# Mutating a minibinder against Na(+)-translocating NADH-quinone reductase subunit F

The binder covered a patch of strands, loops and one helix on subunit F of the Bacteroidota Na(+)-translocating NADH-quinone reductase. This surface mixed methionines and phenylalanines with a lysine-rich loop.

Target sequence: MNIVGRELEADGFEFMAVNSKPKKNPQFMCLKEKKLHFIVVRNVVYPKNPRAYDTVFMKKMKENAEKFEARAYYAGVGLSNATDQKLPVSLNEDYVVDYDGLIEV

Starting 92-residue minibinder: SDDEDEFGFIIIKGKLKKPIKEKKLKKILKEELRDYLKDNPDKEYEVEVNVVYSKDPNIANVLVNLGDVPDEDEDEIVDVVEDKVKEIVENQ

In silico complex, binder last:
């Protein structure tokens, strides 16, 4: 379970559906206080801004969420090499996570 | 982007003639999926289903978790759930 999923669970969200397949969205559909949340997660490699999301796609996600009385969110997870942020992110090296919570769209 | 992002979730709306308790509806749908997978033992994945009612207690949103389901099997899994929801409504 990634950092977004762990934070959602810690914040009392109940997972209704999880989508782990590439390019399939949203990654999480969660319930809290009887409200359904659609959460699109993106891993964003430095130097790209993890808070900048695809506004065209997220508008479509918002429109679909509204059909089900749900709210739509973007969760951008920034990744960078822990030794030098100009180096590539690698499975065999330490990396730093830059994640600042959900952005409602 | 150049690659098309797509919706990979399925929500099935059940328009019930009379309300069914959320836990009971979830159990019925989970049993149907379990029975289907027992009859298809080559399919070595699980399908989780959840139920979230709309403001109208007769409208159930059935959320089908396709996370572990291969792309080629998704339509069949959705059909299993949709057919069971239709059957439940018809038998009310």
């Amino acid at each position: 379970m990634n950092i977004v999923g762990r934070e959602l669970e810690a914040d009392g969200f109940e997972f209704m559906a999880v989508n782990s397949k590439p390019k399939k969205n949203p990654q999480f559909m969660c319930l809290k206080e009887k409200k359904l949340h659609f959460i699109v997660v993106r891993n964003v490699v430095y130097p790209k801004n993890p808070r900048a999301y695809d506004t065209v796609f997220m508008k479509k996600m918002k429109e679909n969420a509204e059909k089900f009385e749900a709210r739509a969110y973007y969760a951008g997870v920034g990744l960078s090499n822990a030794t030098d942020q100009k180096l590539p992110v690698s499975l065999n090296e330490d990396y730093v996570v830059d994640y600042d919570g959900l952005i409602e769209v | 982007s150049d690659d098309e992002d797509e919706f990979g979730f399925i929500i099935i709306k059940g328009k019930l003639k009379k309300p069914i308790k959320e836990k009971k509806l979830k159990k019925i749908l989970k049993e149907e999926l379990r029975d289907y997978l027992k009859d298809n033992p080559d399919k070595e994945y699980e399908v989780e289903v959840n139920v979230v009612y709309s403001k109208d207690p007769n409208i159930a949103n059935v959320l089908v978790n396709l996370g572990d389901v291969p792309d080629e099997d998704e339509d069949e899994i959705v059909d299993v759930v949709e057919d069971k929801v239709k059957e439940i409504v018809e038998n009310q």

All structures and binding outcomes here came from computation, and none was measured.

## Phe7 to Ser, Leu66 to Trp and Glu74 to Asp

This triple mutant was computed to be strongly unfavorable relative to the starting design. Binder Phe7, in the N-terminal loop, had rested against target Lys60, Met61 and Asn64. Loop residue Leu66 had made a backbone hydrogen bond with target Lys21, and helical Glu74 salt bridges with Lys21 and Lys24. The mutant could not be placed reliably, so its contacts were unknown.

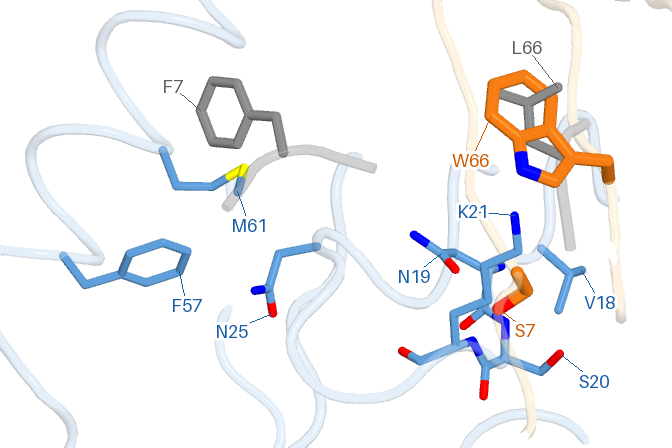
Phe7 to Ser and Leu66 to Trp near target Lys21, Phe57 and Met61, with old side chains gray, new ones orange and target residues blue. The close-ups each come from a single predicted structure, whose polar contacts are dashed; the text follows the consensus of the predictions, so the two can differ.

## Phe7 to Arg

With arginine alone at position 7, predicted binding was reduced. No dependable pose emerged, but a charged group probably suited target Met61 and neighboring Lys60 less well than a nonpolar ring.

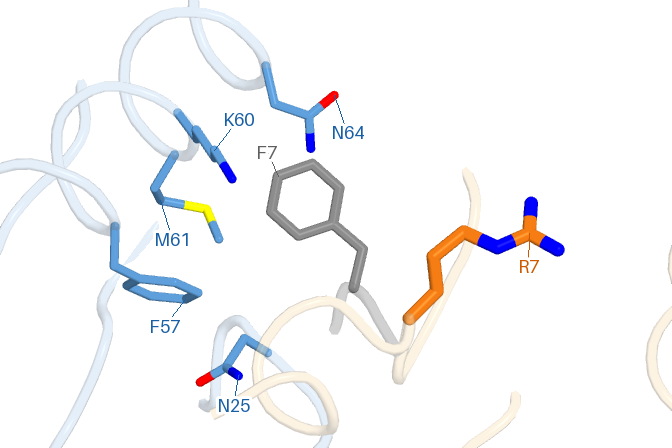
Phe7 to Arg beside target Lys60, Met61 and Asn64.

## Asp5 to Val, Phe7 to Leu, Leu63 to Phe and Asp71 to Glu

Together these mutations were computed to be unfavorable. Binder Asp5 had paired with target Arg42, which valine cannot do. Leu63, on the third strand, had touched target Met16, Met29 and Leu36, while helical Asp71 had paired with Lys21 and Lys24. The new arrangement was uncertain, and no single mutation could be blamed.

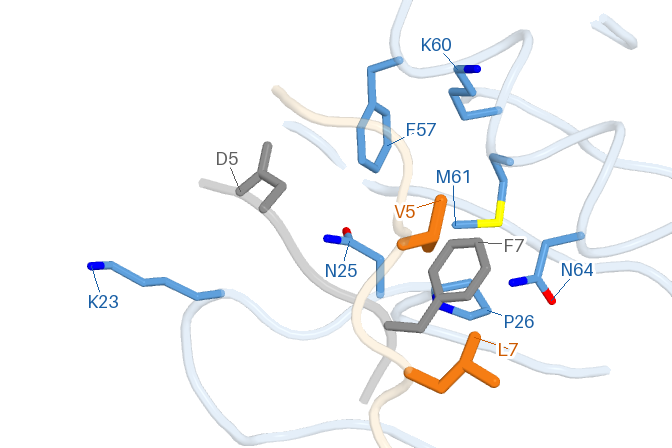
Phe7 to Leu and Asp5 to Val near target Lys23, Phe57 and Met61.

## Glu74 to Pro

Proline in the binder's second helix left predicted binding essentially unchanged. The salt bridges to target Lys21 and Lys24 disappeared, suggesting that they were dispensable or offset by shifts elsewhere, such as binder Val52 meeting target Leu31. The starting design was kept.

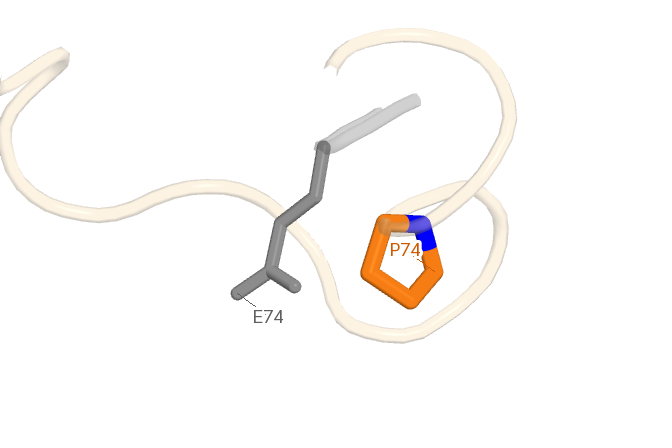
Glu74 to Pro, with no target residue close enough to draw.

## Lys13 to Leu

This mutation on the first strand sharply reduced predicted binding. Binder Lys13 had lain against target Phe68. Lysine's long, flexible chain may cover that ring in a way branched leucine cannot, though the mutant gave no trustworthy pose to check.

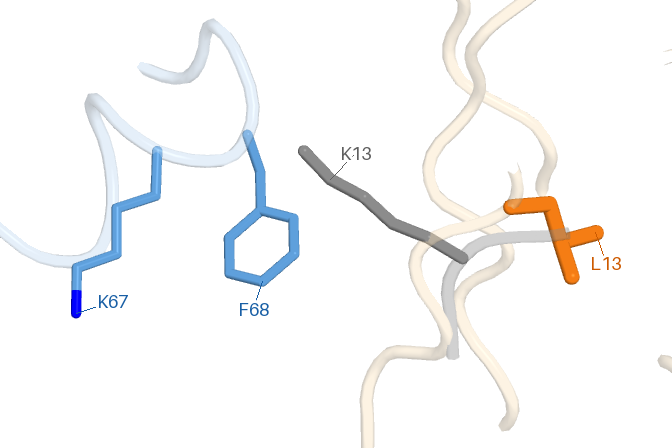
Lys13 to Leu beside target Lys67 and Phe68.

## Glu4 to Lys, Glu6 to Leu, Phe7 to Asn and Phe9 to Leu

These N-terminal mutations were computed to be highly unfavorable, and the pose was unresolved. Binder Glu4 had only grazed target Lys23, but Glu6 had formed backbone hydrogen bonds with Lys23 and Asn25, and Phe9 had sat against Pro26, Met29 and Phe38. Removing two rings and making the loop less acidic beside target lysines could both have hurt.

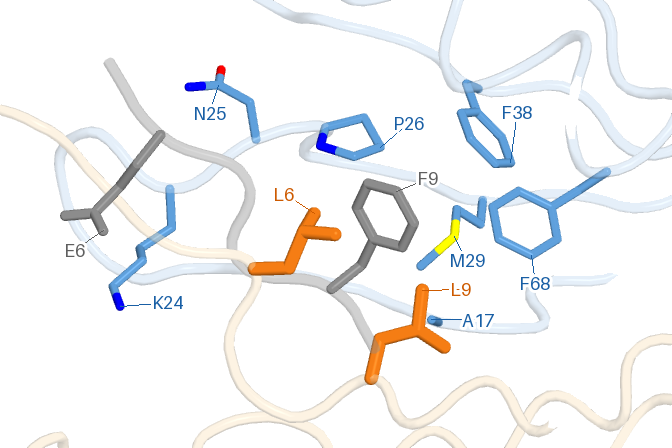
Glu6 to Leu and Phe9 to Leu near target Lys24, Pro26 and Met29.

## Phe7 to Leu, Ser54 to Asp, Leu63 to Ala and Pro70 to Asp

Predicted binding fell for this mutant, which had no clear placement. Binder loop residues Ser54 and Pro70 had merely brushed target Glu69 and Lys21, respectively. Smaller side chains at 7 and 63 may have weakened nonpolar packing, and Asp54 may have repelled Glu69.

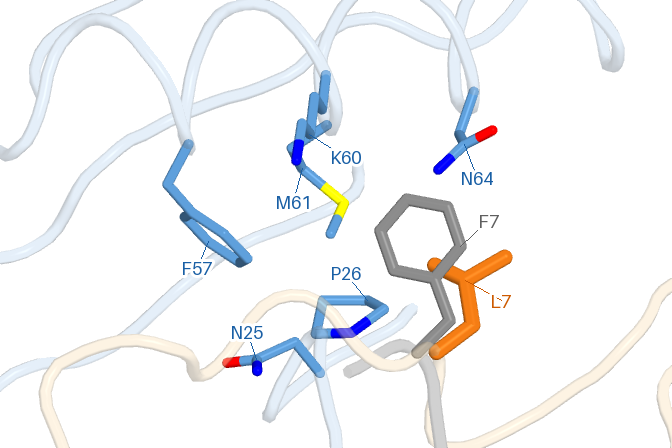
Phe7 to Leu near target Pro26, Met61 and Asn64.

## Phe9 to Asn, Asn50 to Asp and Asp71 to Ser

The combination was computed to be very unfavorable. Binder Asn50, on the second strand, had hydrogen-bonded to the backbone of target Met16, and aspartate lacks its donor amide. Position 9 also became polar, and position 71 lost its charge. Without a credible pose, each remained only a possible cause.

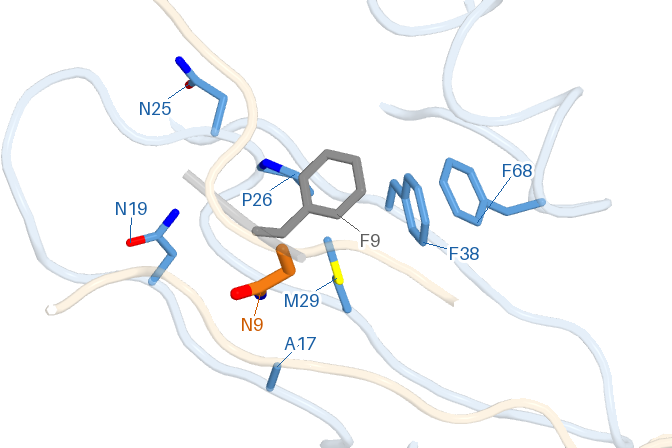
Phe9 to Asn near target Pro26, Met29 and Phe38.

## Phe7 to Met, Phe9 to Val and Asn65 to His

Predicted binding was reduced here. Binder Asn65, on the third strand, had touched target Ala17 and hydrogen-bonded to the Val18 backbone. Histidine might have fitted poorly, or the two lost rings might have mattered more; the structure was too uncertain to tell.

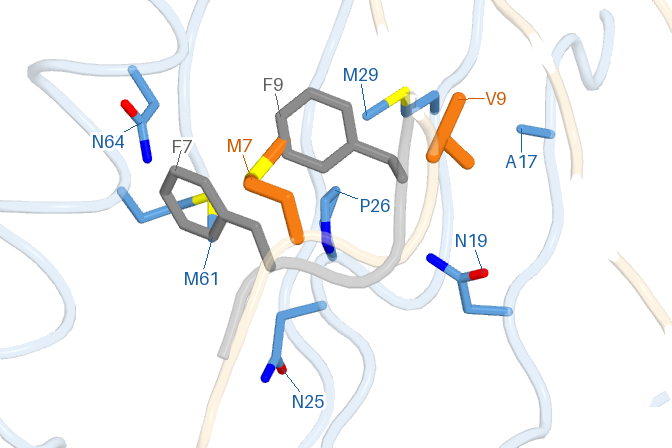
Phe7 to Met and Phe9 to Val near target Pro26, Met29 and Met61.

## Asp5 to Glu, Phe9 to Leu and Leu63 to Ile

This trio improved predicted binding and became the best design so far. Binder Glu5 kept aspartate's contacts with target Arg42 and Phe57, and the longer residue also touched Lys23 and hydrogen-bonded to Asn25. Leu9 preserved the old ring's partners, while Ile63 kept Met16 and Met29 but lost Leu36. Binder Phe7 newly reached target Pro26 and Phe38, perhaps using room freed at position 9. No mutation could take sole credit.

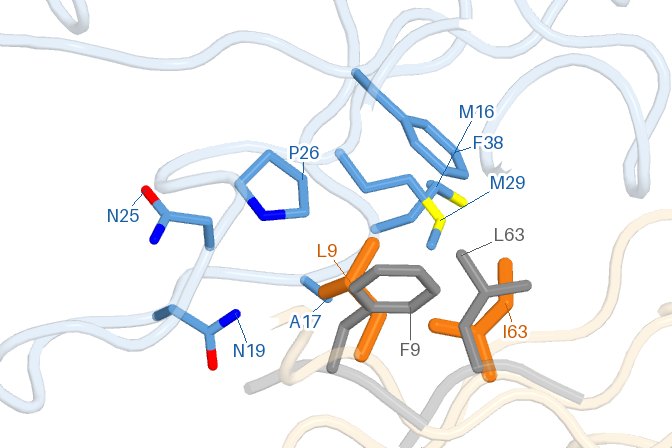
Phe9 to Leu and Leu63 to Ile near target Met16, Pro26, Met29 and Phe38.

## Glu5 to Asn, Phe7 to Met, Asp71 to Ser and Glu74 to Val

Against the new best design, this mutant was computed to be markedly unfavorable. It removed the Phe7 ring and three acids that had paired with target Arg42, Lys21 and Lys24. Weaker packing and charge attraction were plausible causes, but no reliable pose confirmed them.

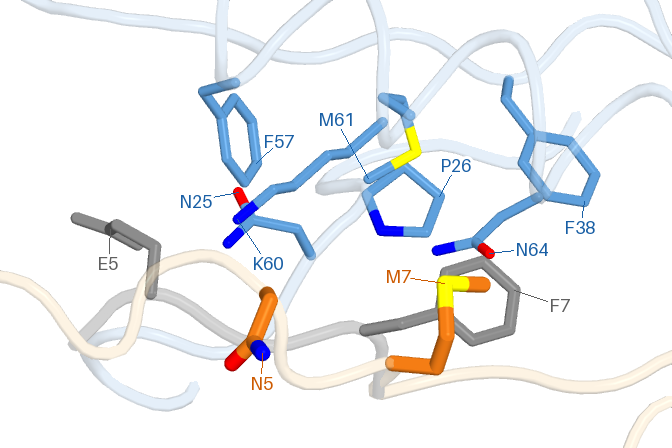
Phe7 to Met and Glu5 to Asn near target Asn25, Phe38 and Phe57.

## Glu5 to Asp, Ile63 to Leu and Pro70 to Asp

These two reversions and one new acid lowered predicted binding. Binder Asp5 still met target Asn25, Arg42 and Phe57 but no longer Lys23. Leu63 retained only Met29, Val52 lost target Leu31, and Asp70, like proline, hardly reached Lys21. The thinner packing hinted that Glu5 or Ile63 had been useful, although Asp70 clouded the comparison.

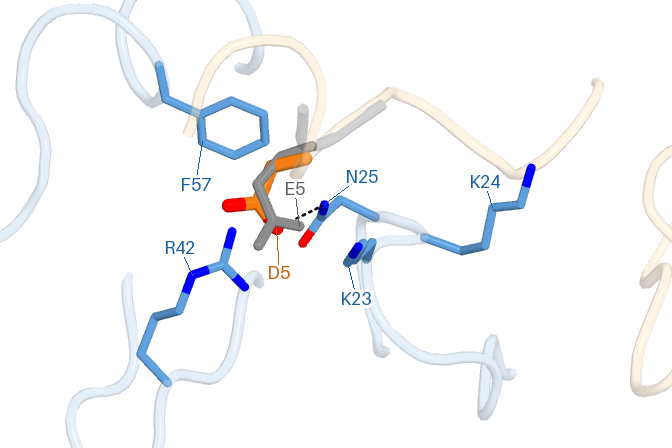
Glu5 to Asp near target Lys23, Asn25 and Arg42.

## Lys43 to Tyr

This loop mutation greatly improved predicted binding and was carried forward. Neither lysine nor tyrosine contacted the target steadily, so direct contacts did not explain the gain. Elsewhere, binder Gly8 gained a backbone hydrogen bond with target Asn19, and Leu9 traded Phe38 for Ala17 and Asn19. The effect may have been indirect.

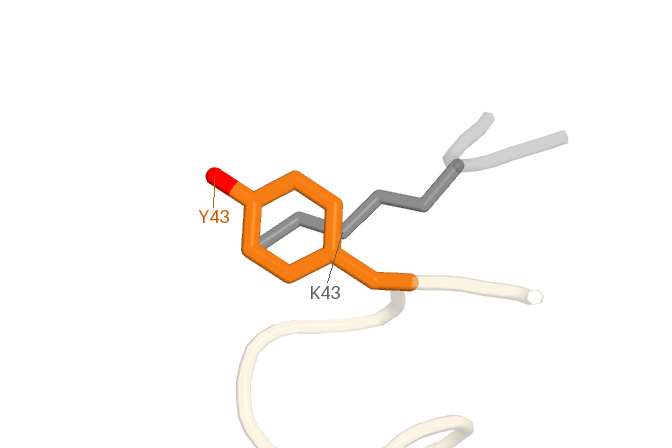
Lys43 to Tyr, with no target residue close enough to draw.

## Asn50 to Phe

Phenylalanine on the second strand was computed to be strongly unfavorable. It still touched target Met16 but could not make asparagine's hydrogen bond to that backbone. Binder Ile63 and Asn65 also lost their Met16 contacts, suggesting that the bulky ring disturbed its neighbors.

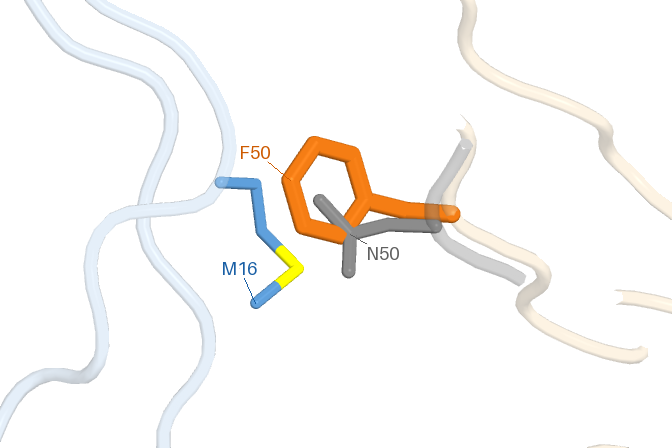
Asn50 to Phe beside target Met16.

## Glu5 to Lys

Reversing this charge reduced predicted binding. Binder Lys5 stayed against target Phe57 but lost the Lys23 and Asn25 contacts. Its positive charge now lay close to Arg42, so repulsion probably replaced the salt bridge.

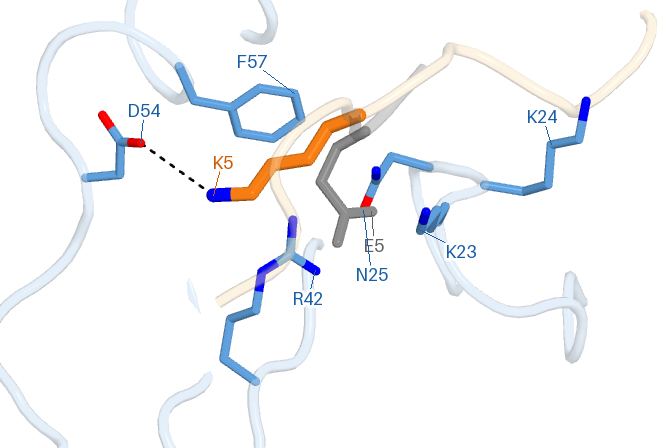
Glu5 to Lys near target Asn25, Arg42 and Phe57.

## Ser1 to Asp, Glu5 to Asp, Ile11 to Val and Asn50 to Met

Predicted binding dropped steeply for this mutant. Binder Ser1 had skimmed target Asp54, and Ile11, on the first strand, had contacted Met29 and Phe68. Shortening residues 5 and 11 or losing the Asn50 amide could have contributed, but the pose was indeterminate.

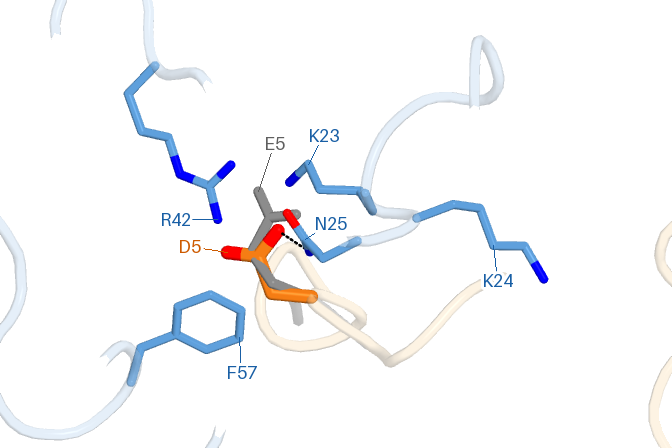
Glu5 to Asp near target Lys23, Arg42 and Phe57.

## Asp35 to Glu, Asn40 to Tyr, Ser54 to His and Asp73 to Tyr

This set was computed to be favorable and was kept. Binder His54 exchanged serine's hydrogen bond to target Glu69 for packing against Phe68 and Glu69, and Ile11 gained Phe38. Helical positions 35 and 73 and loop position 40 had no lasting target contact before or after. The histidine ring offered the most direct explanation, but it was never tested alone.

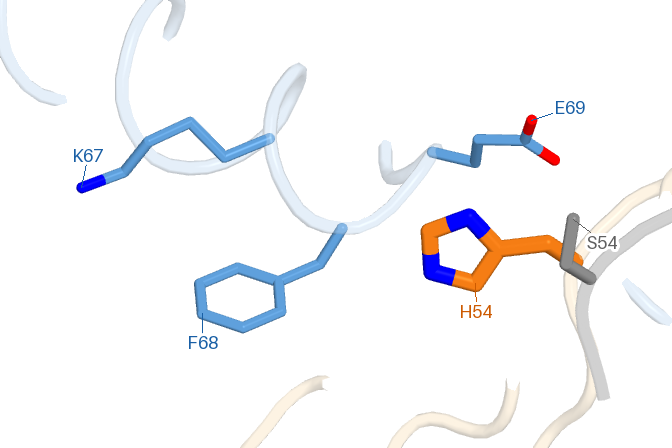
Ser54 to His beside target Lys67, Phe68 and Glu69.

## What the predictions favor

The best design overall combined Asp5 to Glu, Phe9 to Leu, Asp35 to Glu, Asn40 to Tyr, Lys43 to Tyr, Ser54 to His, Leu63 to Ile and Asp73 to Tyr. Its predicted binding was greatly improved over the start, with a confidently modelled interface.

Final sequence: SDDEEEFGLIIIKGKLKKPIKEKKLKKILKEELREYLKDYPDYEYEVEVNVVYHKDPNIANVIVNLGDVPDEYEDEIVDVVEDKVKEIVENQ

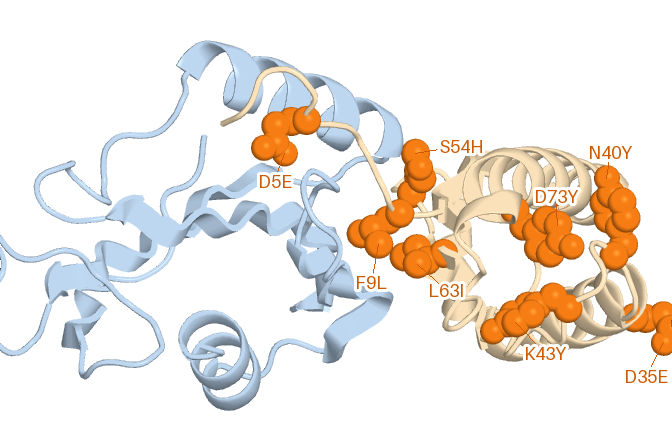
The whole final complex, with the target pale blue, the binder pale orange and mutated side chains as orange spheres.

The predictions favored a nonpolar center, with binder Phe7, Leu9, Ile11 and Ile63 covering target Met16, Pro26, Met29, Phe38 and Met61. Around it, they favored glutamate at binder position 5 facing target Arg42, lysine at 13 against Phe68, the small amide of asparagine at 50 beside Met16, and possibly histidine at 54. The backbone of binder Glu6 and Gly8 hydrogen-bonded to the target's lysine-rich loop, where binder Asp71 and Glu74 added salt bridges, although Glu74 appeared replaceable. Tyrosine at 43 was strongly favored without steadily touching the target.

The mutations to avoid, on these predictions, were lysine at 5, arginine at 7, leucine at 13 and phenylalanine at 50. Every mutant that replaced Phe7 or Asn50 had reduced predicted binding, though most carried other changes too.